# Minibinder design against the GlcT PRD domain

The target is the PRD domain of protein GlcT from Staphylococcus epidermidis.

Target sequence: LGEDHVVQAVIESVNIINESGLITDDKNLVVALTDHIIYAYKRLKQHQMITNPFVIETKHLYSNAYNVARKVIDKLNKTLDVHFPEDEIGFIALHIASNSEKLSIH

Starting binder sequence: MSEKAKKVLELAKELKETAKEIIKRAKGNPKFKEEYEKAKLALRVAEKAEKVDLSNEIQNEANINYLEIVLKLYKEALEKVKSN

Here is the predicted structure of the unmutated complex.
């Protein structure tokens, strides 16, 4: 049940990513992002904190994907009524970037 | 040290080697200027990963996931640079 509304929130978030133009085929992205968000949501509910020690490098490596990932996190926070830590933006950005046809140069 | 902690360090080493090879091959080549600049940042990621706190298994798993994605992207970038 809780996983069902998380999956729906991920689907809505994929729409944000598709509107950005960074991704041409989102099938792998949907799978990877769903798995990541389910675990991140469970971590948040269990008060298990992680950090992203690479956030500065991620912002510089994938600035467009990072900006889109911020919008995704904002949507997830609203839809799921939670507050994901900013460190999650870097992980979301990597999933977007890894499913782009263009390595970091675009 | 745990298996996940060992994996973090293994991925860091492999990313470091990959980034260095991209830097070497792309240096001075305007076709690959962006790969060169981005590989310098990936090298910083690898160097940070060699020094991260390895005592938290949840954190180790998150770092493994991060490093696996970055490593895949930069291995693909290396093959691109090597083909020219």
């Amino acid at each position: 049940l809780g996983e069902d509304h998380v999956v729906q929130a991920v689907i809505e978030s994929v729409n944000i990513i598709n509107e950005s133009g960074l991704i041409t085929d989102d099938k792998n992205l949907v799978v990877a992002l769903t798995d990541h968000i389910i675990y991140a949501y469970k971590r948040l509910k269990q008060h298990q904190m992680i950090t992203n020690p690479f956030v500065i490098e991620t912002k510089h490596l994938y600035s467009n994907a990072y900006n889109v990932a911020r919008k995704v996190i904002d949507k997830l926070n609203k839809t799921l009524d939670v507050h994901f830590p900013e460190d999650e933006i870097g992980f979301i950005a990597l999933h977007i970037a890894s499913n782009s046809e263009k390595l970091s140069i675009h | 040290m745990s298996e996940k902690a060992k994996k973090v360090l293994e991925l860091a080493k492999e990313l470091k080697e990959t980034a260095k090879e991209i830097i070497k091959r792309a240096k001075g080549n305007p076709k690959f200027k962006e790969e060169y600049e981005k590989a310098k940042l990936a090298l910083r990621v690898a160097e940070k990963a060699e020094k991260v706190d390895l005592s938290n298994e949840i954190q180790n798993e998150a770092n493994i996931n991060y490093l696996e994605i970055v490593l895949k992207l930069y291995k693909e970038a290396l093959e691109k640079v090597k083909s020219n």

All structures and binding outcomes described here come from computation, not measurement.

1. The first design changes V to M at loop position 52 and A to P at position 62, in helix 3. These mutations are predicted to leave the binder about as able to bind the target as before. M52 only grazes target P53 and F54, as the valine does, and P62 keeps the alanine's contact with target F91. Elsewhere, gains such as binder E61 reaching target Y39 come with losses such as binder A49 leaving target F54. The starting design remains the incumbent, meaning the best so far.

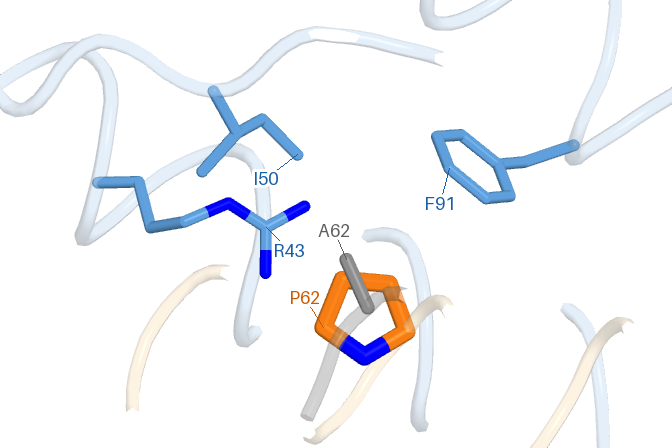
A to P at position 62, with the old side chain in gray, the new one in orange, and target R43, I50 and F91 in blue. Throughout, dashed lines are the polar contacts of just the one model drawn; the text follows the consensus of the predictions, so the two can differ.

2. Following I to L at position 58 and Q to W at position 59, both in helix 3, the binder is expected to bind more weakly. In the incumbent, I58 rests against target Q48, while Q59 lies against target I50 and hydrogen bonds to target T51, including its backbone. The variant cannot be placed reliably on the target, so its contacts are unknown. Losing the glutamine's amide is a plausible cause, though the two mutations are not separated. Neither is kept.

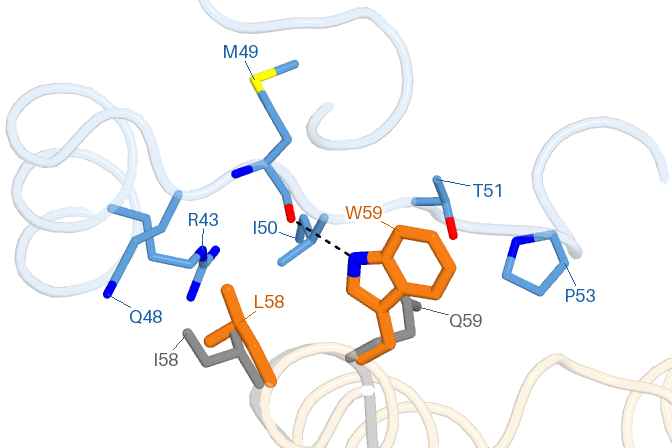
I to L at position 58 and Q to W at position 59, near target Q48, I50 and T51.

3. After Q to S at position 59 and A to M at position 77, both in helix 3, the computed affinity is lower. Again no dependable binding arrangement emerges. Serine can hydrogen bond but may be too short to replace glutamine at target I50 and T51, and methionine adds bulk where A77 meets target L103. Either could be responsible, and the incumbent stays.

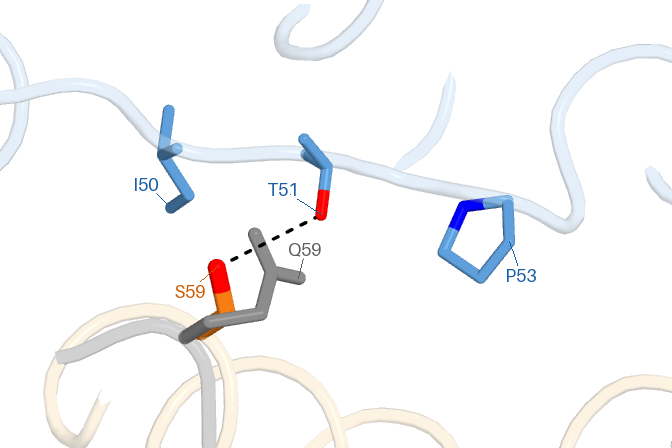
Q to S at position 59, with target I50, T51 and P53.

4. This design combines E to Y at position 35, in helix 2, with I to H at position 69 and L to V at position 73, in helix 3. It is predicted to perform on par with the incumbent. Y35 reaches target I105, whereas the glutamate has no stable partner. H69 keeps the contact with target L94, adds A97 and L103, and hydrogen bonds to Y62 and S98. Position 73 trades target S98 for L103. Losses elsewhere, including the salt bridge from binder R44 to target E57, may offset these gains. The mutations are not carried forward.

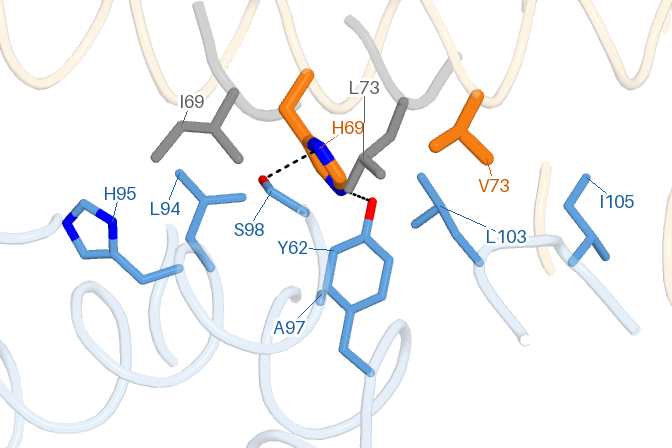
I to H at position 69 and L to V at position 73, with target Y62, L94, A97, S98 and L103.

5. The variant with A to W at position 49, V to M at position 52 and L to V at position 73 is modelled as far less able to bind. In the incumbent, A49 on helix 2 sits against target F54, V52 brushes the same area and L73 touches target S98. The variant has no trustworthy placement to compare. Because the mutations at 52 and 73 each appear in an earlier neutral design, suspicion falls on the large tryptophan, which may not fit beside target F54. The incumbent stands.

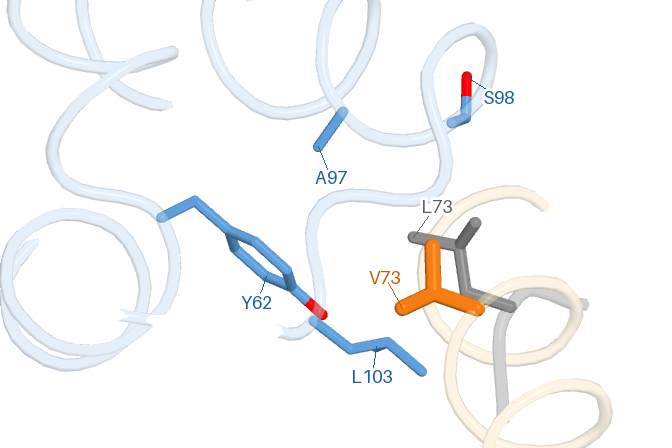
L to V at position 73, with target Y62, A97, S98 and L103.

6. Following A to Y at position 49 and A to W at position 77, the binder is predicted to bind far more weakly. Aromatic rings replace methyl groups that touch target F54 and L103, respectively, and the resulting complex is too uncertain to interpret. A second large drop with a ring at position 49 suggests crowding there, although W77 may contribute. Both mutations are dropped.

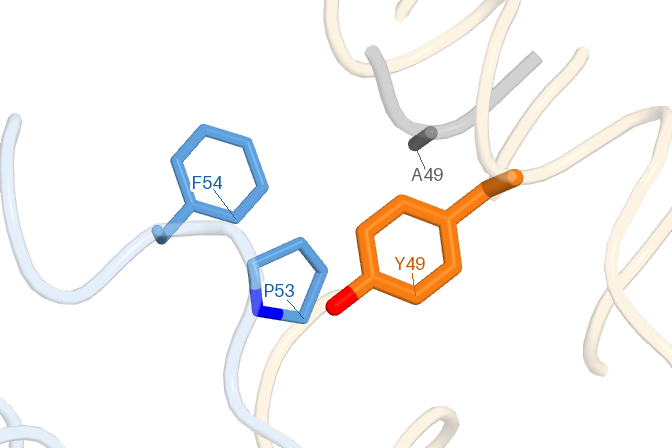
A to Y at position 49, beside target P53 and F54.

7. After L to E at position 41 and R to W at position 44, in helix 2, together with A to L at position 62, the modelled affinity is about the same. E41 keeps the leucine's contacts with target H60 and L61, adds E57 and hydrogen bonds to H60. W44 still lies against target E57, with a hydrogen bond replacing the salt bridge. The longer L62 reaches target R43 and I50 as well as F91. However, binder L73 and A77 lose target S98 and L103, so contact seems to be redistributed without net benefit. The incumbent is unchanged.

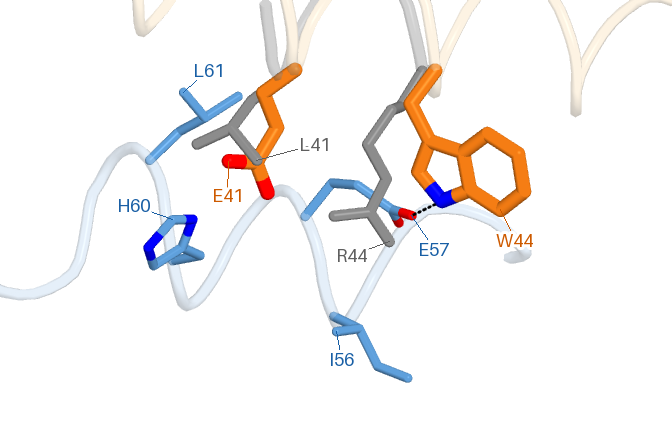
L to E at position 41 and R to W at position 44, with target E57, H60 and L61.

8. With Y to W at position 74, in helix 3, the design is predicted to perform better than the incumbent. The tyrosine scarcely reaches target L61 and Y62, whereas the tryptophan packs against L61 and hydrogen bonds to Y62. The larger indole probably closes a gap, offering both nonpolar surface and an NH donor. Binder A77 loses its contact with target L103, apparently a tolerable cost. This design becomes the incumbent.

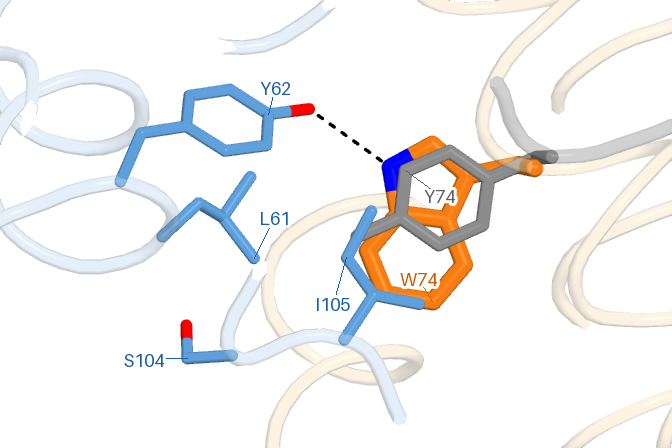
Y to W at position 74, with target L61, Y62, S104 and I105.

9. Together, V to I at position 45, A to P at position 62 and N to H at position 63 are expected to leave the binder slightly better able to bind. On helix 2, I45 keeps the valine's contacts with target F54 and E57. On helix 3, P62 touches target I50 in addition to F91, and H63 settles against target P53, which the asparagine only skims. Binder L67 loses target F54. Somewhat fuller packing may explain the small gain, but no single mutation can take the credit. All three pass into the new incumbent.

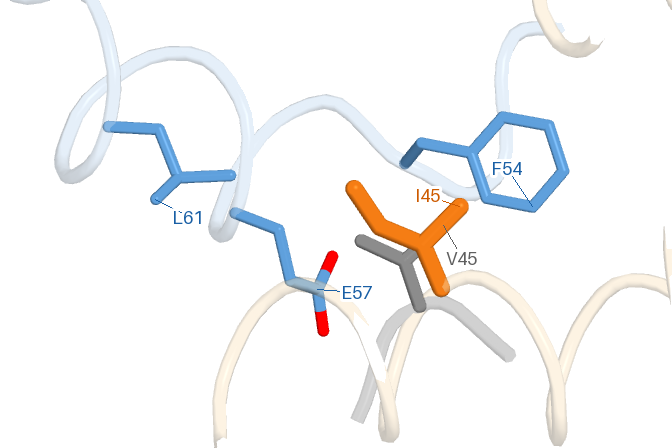
V to I at position 45, with target F54, E57 and L61.

10. Following L to I at position 73 and E to Y at position 76, both in helix 3, predicted binding is weaker. In the incumbent, L73 touches target Y62, S98 and H106, while I73 keeps only Y62 and adds A97. Position 76 leaves target H106 for K102 and L103, hydrogen bonding to the K102 backbone. Among other shifts, binder P62 loses target I50. With contacts both gained and lost, the cause of the decline is unclear. Neither mutation is kept.

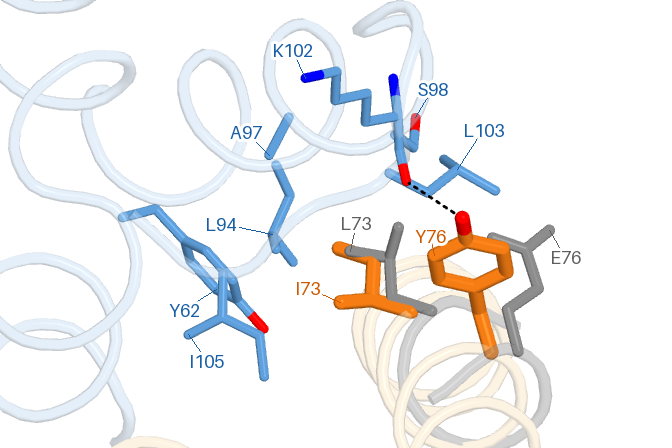
L to I at position 73 and E to Y at position 76, with target Y62, A97, S98, K102 and L103.

11. After A to I at position 49 alone, the computed affinity is far lower. The isoleucine still touches target F54, but neighboring binder K48 loses both its packing on that ring and its hydrogen bond to the backbone of target P53. Binder R44 also stops packing against target E57. Despite some new contacts elsewhere, the branched side chain seems to wedge this part of helix 2 away from the target. That reading also fits the designs with tryptophan and tyrosine here. The incumbent keeps A49.

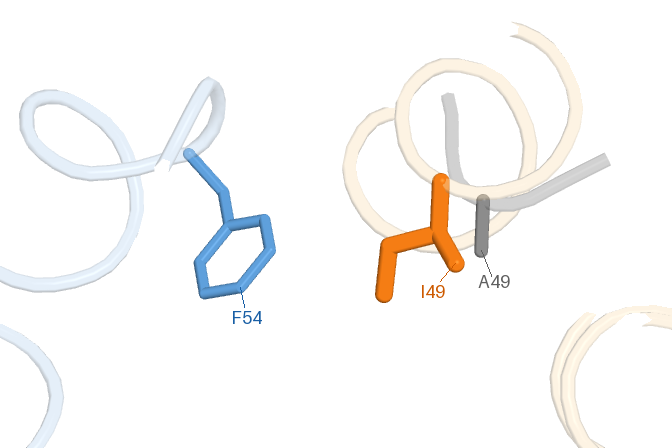
A to I at position 49, beside target F54.

12. With L to K at position 9, in helix 1, the design is expected to outperform the incumbent. Neither side chain makes a lasting contact with the target. The new contacts arise on helix 3, where binder I58 reaches target I50, and binder H63 touches target F91 and hydrogen bonds to the backbone of target T51. The effect is presumably indirect, and the contacts do not reveal how lysine produces it. K9 is carried forward.

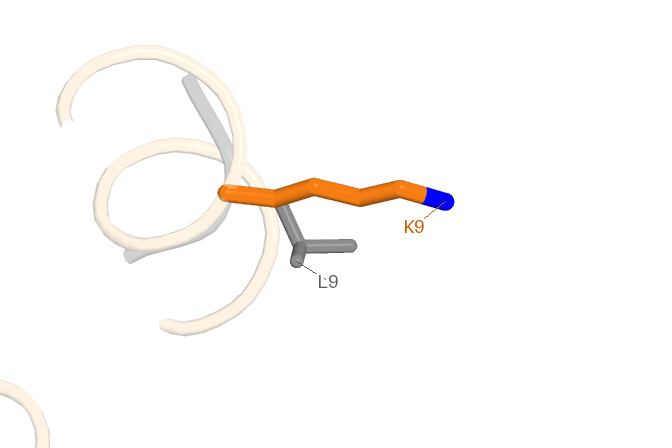
L to K at position 9, with no target residue near enough to show.

13. The pair I to T at position 69 and L to H at position 73 is predicted to make the binder better able to bind. The smaller T69 preserves the isoleucine's contacts with target L94 and S98. H73 keeps the leucine's packing against target Y62 and L103, adds A97 and hydrogen bonds to Y62. Binder K38 also gains target I105. A ring that can both pack and hydrogen bond plausibly suits the tyrosine, although neither mutation is tested alone. Both join the incumbent.

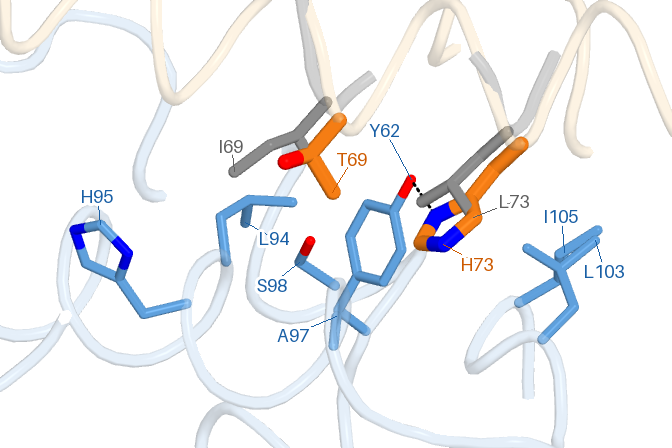
I to T at position 69 and L to H at position 73, with target Y62, L94, A97, S98 and L103.

14. Following I to M at position 45, the binder is modelled as binding more weakly. Methionine touches target F54 and E57 just as isoleucine does. Binder L41 loses target H60 and binder H73 loses target L103, while binder K38 and Y66 gain contacts. These shifts do not settle the cause, but a long, flexible chain may fit less snugly than a compact, branched one. The incumbent keeps I45.

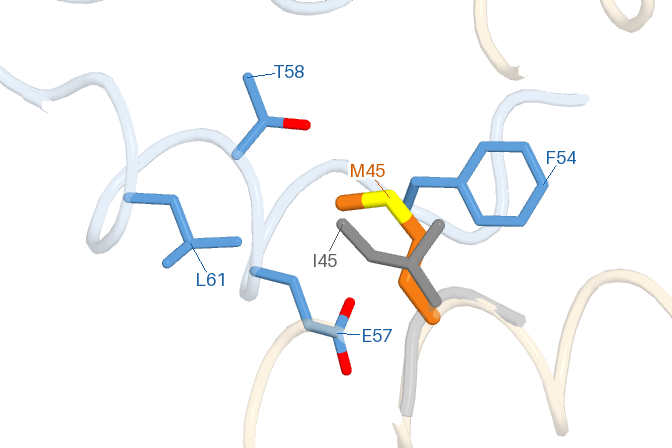
I to M at position 45, with target F54, E57, T58 and L61.

The best overall is design 13, which is predicted to bind far better than the starting design and has a confidently modelled interface. It differs from the start in carrying K9, I45, P62, H63, T69, H73 and W74.

Final binder sequence: MSEKAKKVKELAKELKETAKEIIKRAKGNPKFKEEYEKAKLALRIAEKAEKVDLSNEIQNEPHINYLETVLKHWKEALEKVKSN

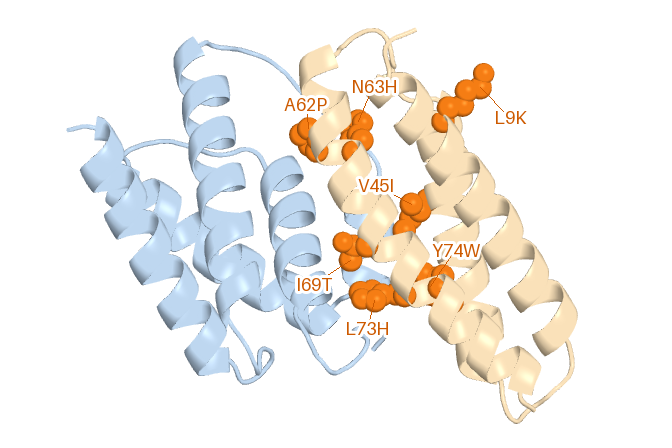
The final complex, with the target in pale blue, the binder in pale orange and the side chains that differ from the start as orange spheres.

The predictions favor a binder that brings two helices against the surface around target F54. On helix 2, they favor a small alanine at 49 and a branched hydrophobic residue at 45, both touching that ring. Basic R44 and K48 form salt bridges with target E57, though designs lacking the R44 bridge can hold level when other contacts are added. Binder K48 also hydrogen bonds to the backbone of target P53, while binder K38 and L41 cover target L61.

On helix 3, the favored design uses polar Q59 and H63 to hydrogen bond to the backbone of target T51, and nonpolar I58 and P62 to cover target I50. Binder Y66, never varied here, spans target F54, F91 and L94 and hydrogen bonds to T58. Further along, the predictions favor T69 paired with H73, which hydrogen bonds to target Y62, and a large aromatic W74, which ends up against target L61 and I105. Away from the interface, they prefer lysine to leucine at position 9.

Above all, the predictions argue against bulk at position 49. They also disfavor methionine at 45 and, on evidence from combined mutations only, replacing Q59 or pairing I73 with Y76.